# Fitting a minibinder to a bacterial rRNA maturation factor

The surface this binder covers on a bacterial rRNA maturation factor includes a helix bearing proline, valine, lysine and cysteine, the loop and helix that follow it, and a stretch near the N-terminus. The 93-residue minibinder meets it with helices 2 and 3.

Target sequence: MIKVLVAKKNNYPVSVPKIKRVMSKFFTEQGIVSDADVNIMVVGEKEMLRIGRKYLSKKEPIHNVLSFVSGDIKKPFIDPPDRVLHLGDIAVCYPVAVKEACEEGILVEEKVIELLIHGAYHLLGVHHE

Starting binder: MSILERAEESLSKAKEFVAAVEKAGSPEGVGLTREEARNEAHAYFKEVVSFLKEAKDAGESDEVIAELEKILMETAGEEQRLLNFLEALEAAQ

Every structure and outcome here is computed, not measured. Each design adds one binder mutation to the reference, meaning the best design so far.

## Along binder helices 2 and 3

L83, on helix 3, rests against the target's E109. Is L83K harmful or helpful to the complex? Harmful, the prediction says. The binder cannot be placed reliably, and although lysine might seem to suit a glutamate, leucine's nonpolar packing probably matters more.

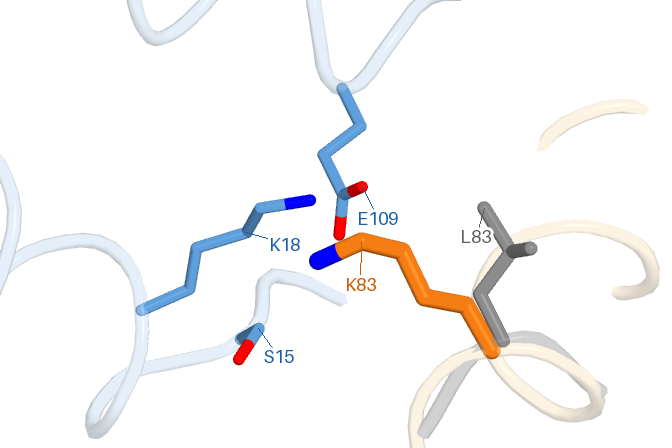
L83K overlaid on the reference pose, with the old side chain gray, the new one orange and target S15, K18 and E109 blue. Only one of the repeated predictions is pictured each time, with dashes for its possible hydrogen bonds; the text counts only contacts that most of the models share.

One turn away, E79 grazes the target's L107. How does E79M change binding? It erodes predicted binding. No dependable arrangement emerges, so contacts cannot tell us why.

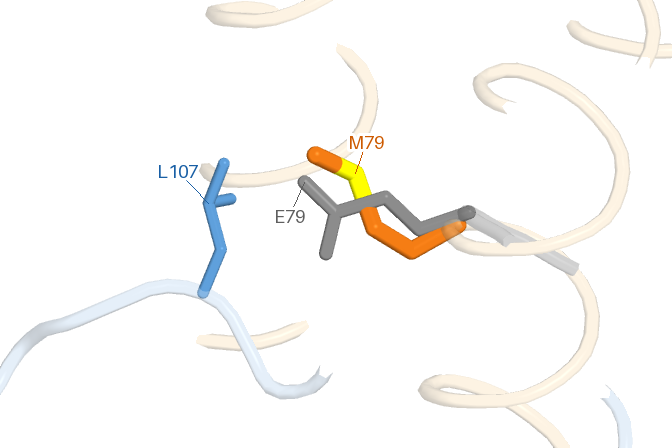
E79M beside target L107.

N84, also on helix 3, lightly brushes the target's V14 and S15. If N84V were the only difference from the reference, would binding remain the same? No, it is predicted to fall sharply. The binder's placement becomes uncertain. Perhaps this loop prefers a polar neighbour, and valine is also a poor helix former.

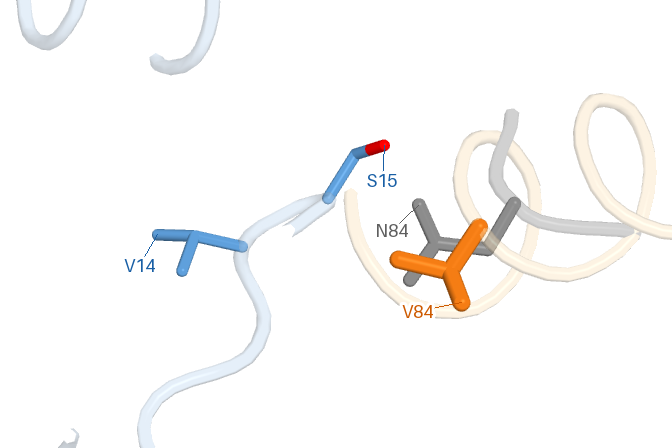
N84V beside target V14 and S15.

On helix 2, V49 sits against the target's C102. Is the V49F design worse at binding than the reference? No, it is modelled as about equivalent, and valine stays. The ring keeps that contact and reaches target E103, to no evident benefit.

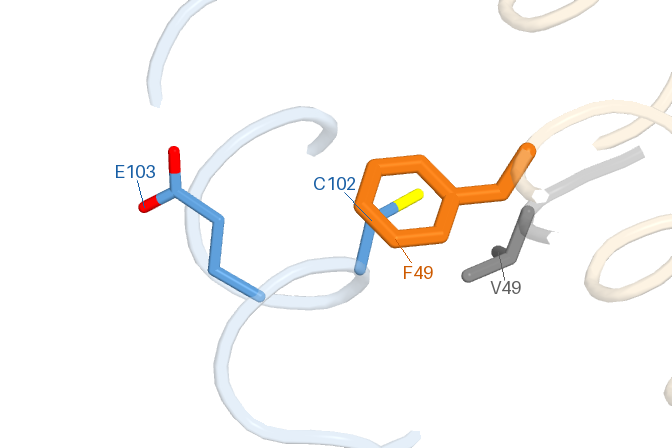
V49F with target C102 and E103.

Back on helix 3, Q80 lies against the target's P13, V14 and E109, and hydrogen-bonds to that glutamate. Does Q80N bring about stronger binding? No, predicted binding weakens greatly, leaving no trustworthy pose. Asparagine carries the same amide on a chain one carbon shorter, so it probably cannot reach the same partners.

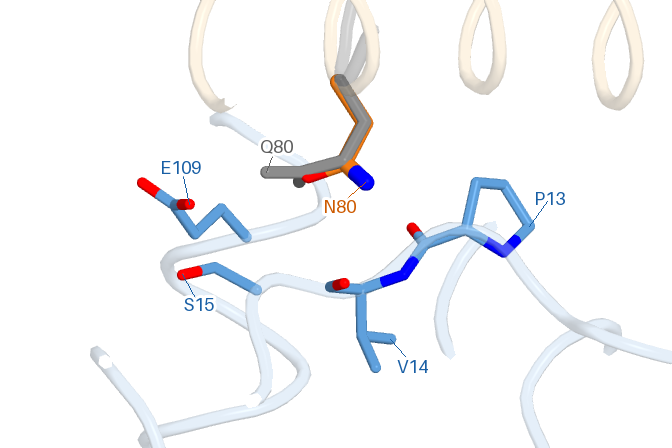
Q80N overlaid on the reference pose, with target P13, V14, S15 and E109.

## The target helix from Y94 to C102

E69, on binder helix 3, touches the target's K99 and forms a salt bridge with it. What verdict would you give E69F? Favourable: computed binding rises greatly, and this design becomes the reference.

F69 lies across target P95, V98 and K99, while binder A76 loses its packing against target V98. Proline, valine and the hydrocarbon stem of lysine make a nonpolar patch, and covering it with a ring is probably worth more than an exposed salt bridge.

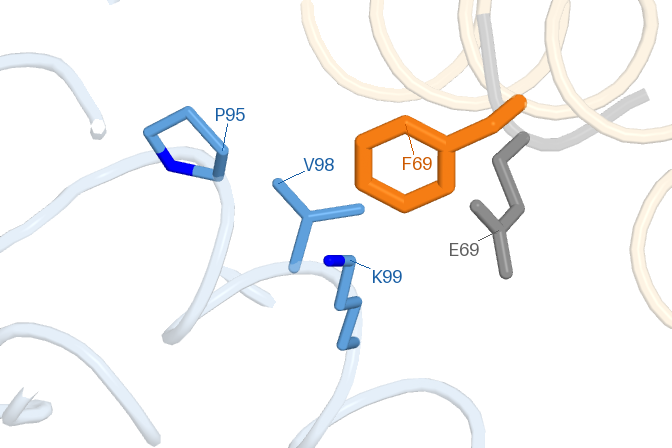
E69F with target P95, V98 and K99.

One turn along, M73 now contacts the target's Y94, P95 and V98. Does M73Y help or harm the complex? It does great harm in the prediction. The binder finds no settled position, possibly because a rigid ring cannot fit where flexible methionine does.

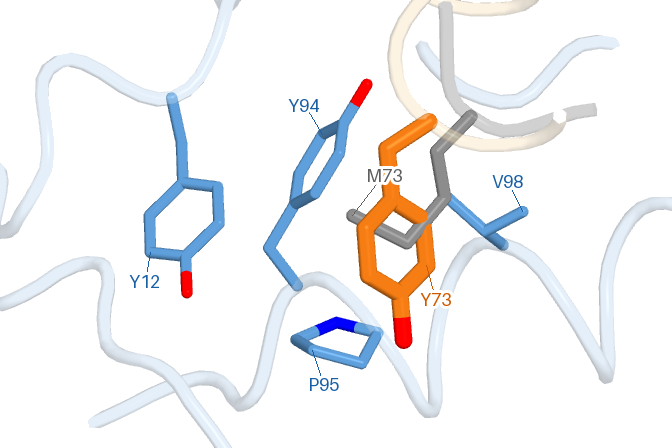
M73Y with target Y12, Y94, P95 and V98.

The binder's V49 still leans on the target's C102. What does V49S do to binding? It boosts predicted binding, and joins E69F in the reference. Serine touches the same cysteine, so the contacts do not explain the gain, though a small polar group may sit more comfortably here.

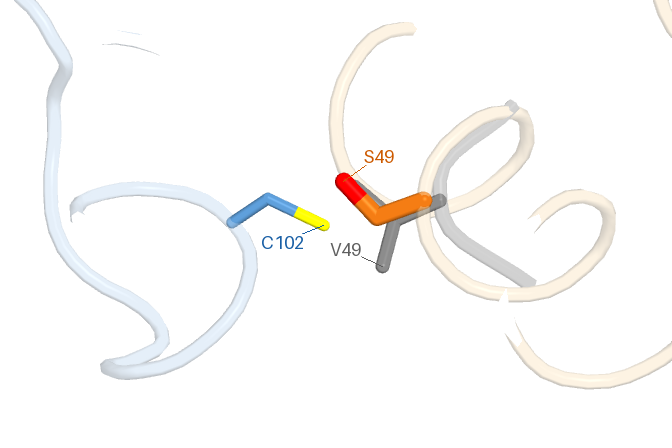
V49S beside target C102.

With S49 now against target C102, would binding remain the same after S49M alone? No, it is expected to decrease. Methionine keeps the contact, but binder F45 loses its own with that cysteine, while binder Q80 gains packing against target E109. The longer chain may shift how the helices sit, although bulk alone cannot be the reason, since phenylalanine matched valine earlier.

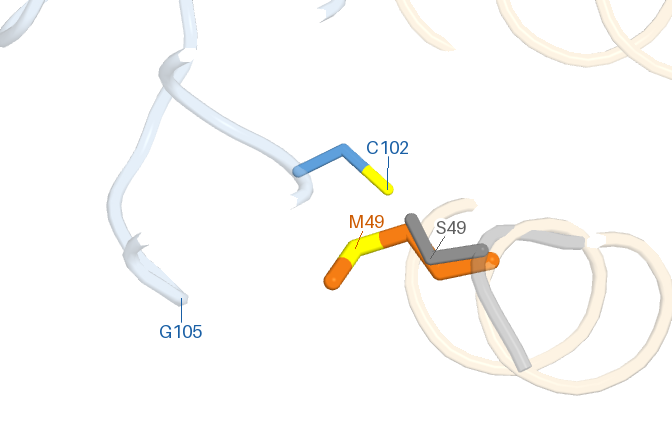
S49M with target C102 and G105.

## Around the binder's scaffold

K13, on binder helix 1, makes no lasting contact with the target. Does the K13R design bind worse than the reference? No, the two are predicted to be about equal, and lysine stays. Arginine keeps the positive charge and likewise finds no steady partner.

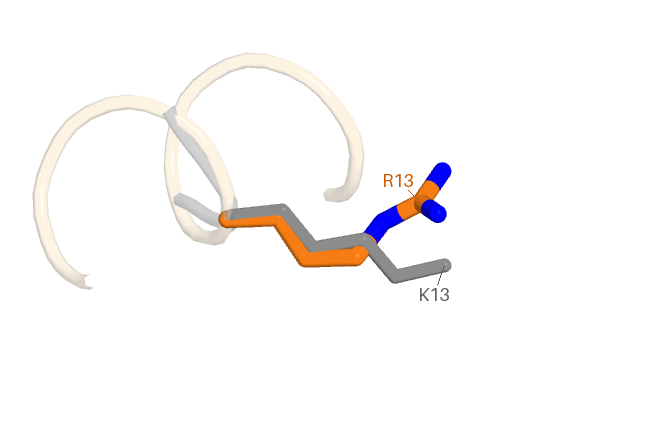
K13R on the binder, with no target residue close enough to draw.

D62, early in helix 3, also lies outside the interface. Does D62E strengthen binding? No, computed binding roughly matches the reference, which is kept. The slightly longer acid still does not engage the target.

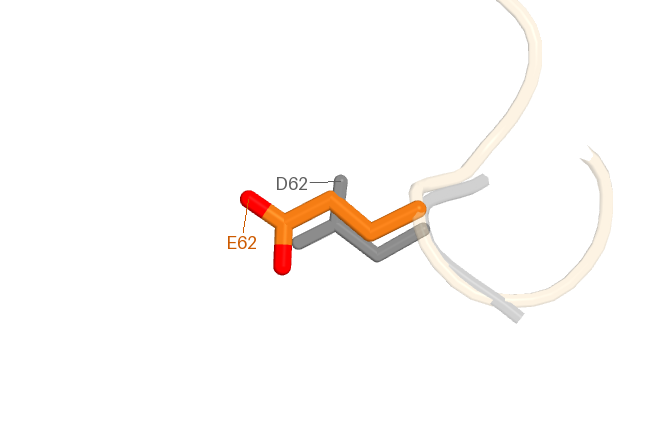
D62E on the binder, with no target residue in range.

L32 sits in a binder loop without a regular target partner. What is the verdict on L32M? Neutral: predicted binding is essentially flat, and the mutation is not carried forward. Methionine stays out of the interface too.

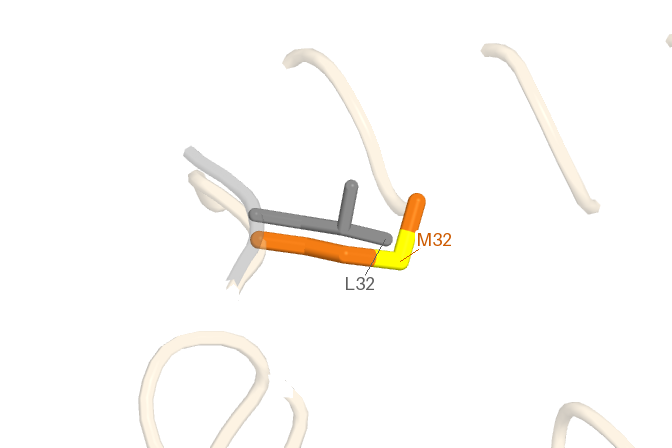
L32M on the binder, with no target residue nearby.

## The middle of the interface and its surroundings

A76, midway along helix 3, just skims the target's Y94, V98 and V108. Is A76W harmful or helpful? Very harmful, according to the prediction, which yields no convincing complex. Alanine's light contacts may look like spare room, but the space is probably far too tight for tryptophan.

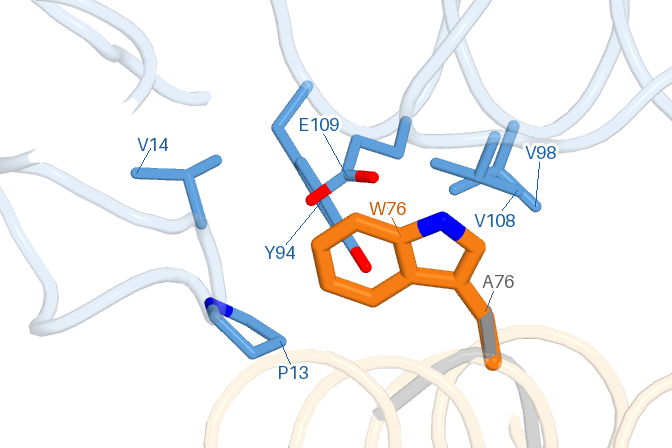
A76W overlaid on the reference pose, with target P13, V14, Y94, V98, V108 and E109.

The binder's E79 still only grazes target L107. How does E79M change binding now that the reference carries F69 and S49? It again erodes predicted binding. This time methionine does settle against the leucine, so the contacts leave the loss unexplained. An added nonpolar contact is no guarantee of a better design.

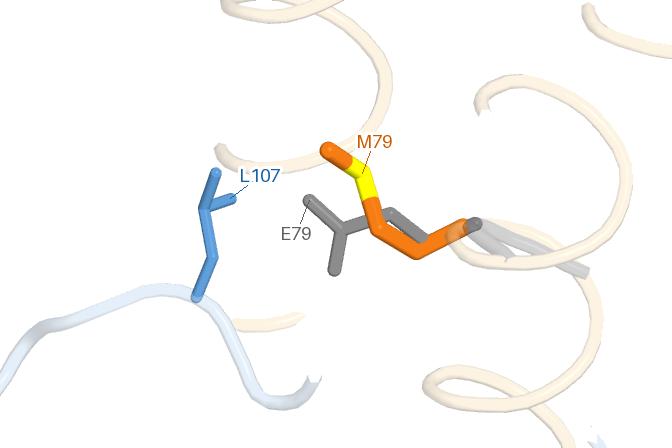
E79M next to target L107.

E16, on binder helix 1, has no stable contact with the target. Would binding remain the same with E16N? Yes, about the same in the prediction, and glutamate stays. Asparagine gains no partner, so this charge seems to matter little.

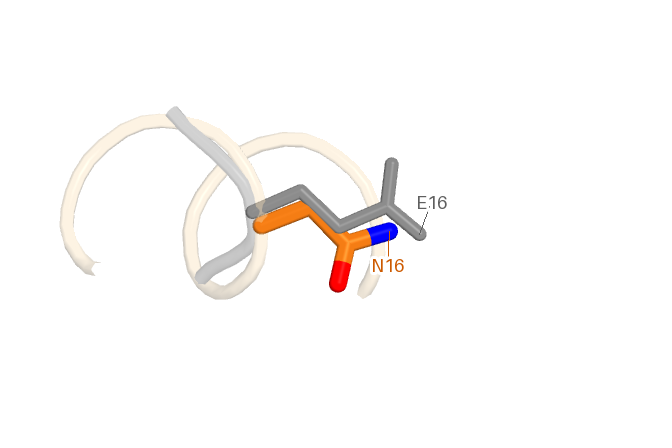
E16N on the binder, with no target residue near enough to show.

The binder's N84 remains in faint contact with the target's V14 and S15. Is the N84L design a worse binder than the reference? Yes, it is predicted to be far worse, even though leucine presses against target S15. Leucine suits helices yet fares badly like valine, which suggests that losing the polar amide is the shared problem.

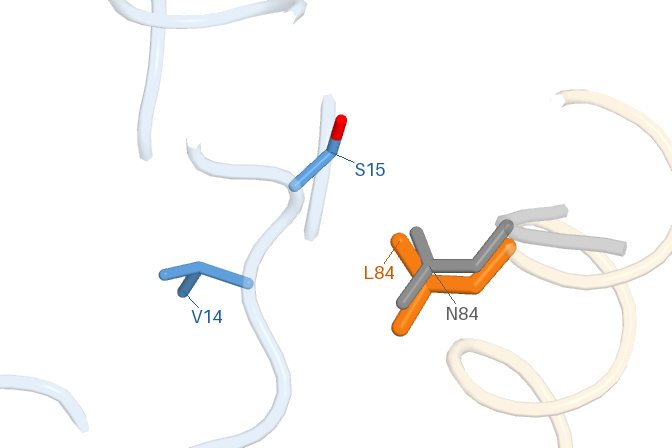
N84L beside target V14 and S15.

On helix 2, S49 touches the target's C102. Does S49K bring stronger binding? No, modelled binding weakens greatly, and the binder has no well-defined placement. A long, charged side chain may be hard to accommodate against the cysteine, even with target glutamates nearby.

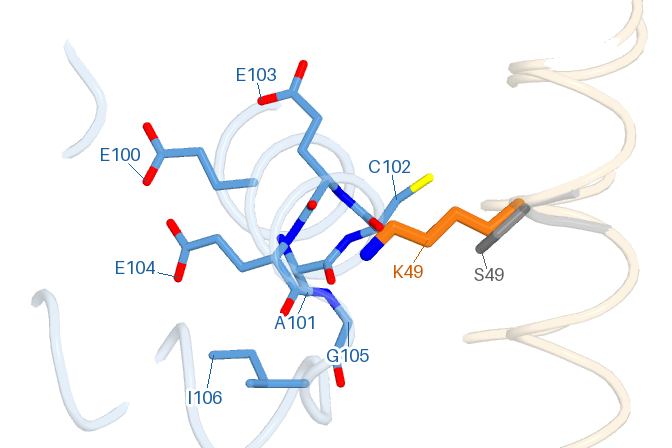
S49K overlaid on the reference pose, with target residues E100 through I106.

The binder's M73 covers the target's Y94, P95 and V98. What verdict does M73K earn? Unfavourable: predicted binding goes down. Of those three partners lysine keeps only V98, while binder K53 picks up a contact with target C102. Lysine is flexible like methionine, but its charged tip probably suits this nonpolar patch less well.

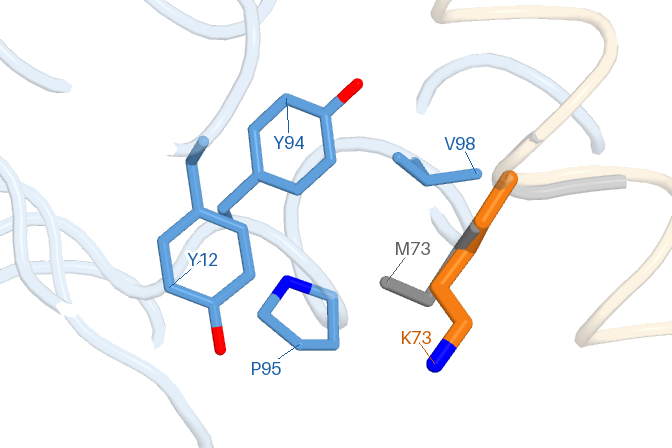
M73K with target Y12, Y94, P95 and V98.

## What this surface wants

The best design carries E69F and V49S, and is predicted to bind far better than the start.

Final binder: MSILERAEESLSKAKEFVAAVEKAGSPEGVGLTREEARNEAHAYFKEVSSFLKEAKDAGESDEVIAELFKILMETAGEEQRLLNFLEALEAAQ

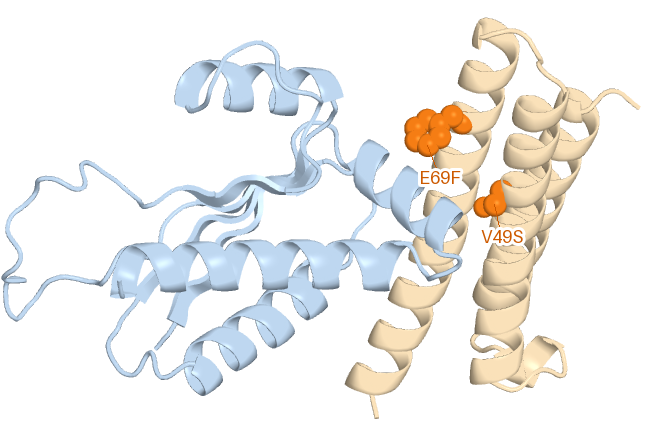
The final complex, with the target pale blue, the binder pale orange and the side chains changed by V49S and E69F as orange spheres.

The predictions favour nonpolar cover for the target's P95, V98 and C102. Phenylalanine at binder position 69 gives the largest gain, and methionine at 73 does better than tyrosine or lysine. At 49, serine is the best residue tried. Binder F45 and L72 both meet target V98 and C102, and binder H42 meets target L107, though these three positions are untested.

Farther along helix 3, the predictions favour glutamine at 80, long enough to hydrogen-bond to target E109, with leucine at 83 beside it and polar asparagine at 84. Binder E87, also untested, hydrogen-bonds to target S15 and forms a salt bridge with target R21.

They argue against tryptophan's bulk at binder position 76, a shorter amide at 80, lysine at 49, 73 or 83, methionine at 49 or 79, and aliphatic side chains at 84. Even lightly touching positions can be sensitive, while the mutations tried away from the interface leave predicted binding about where it was.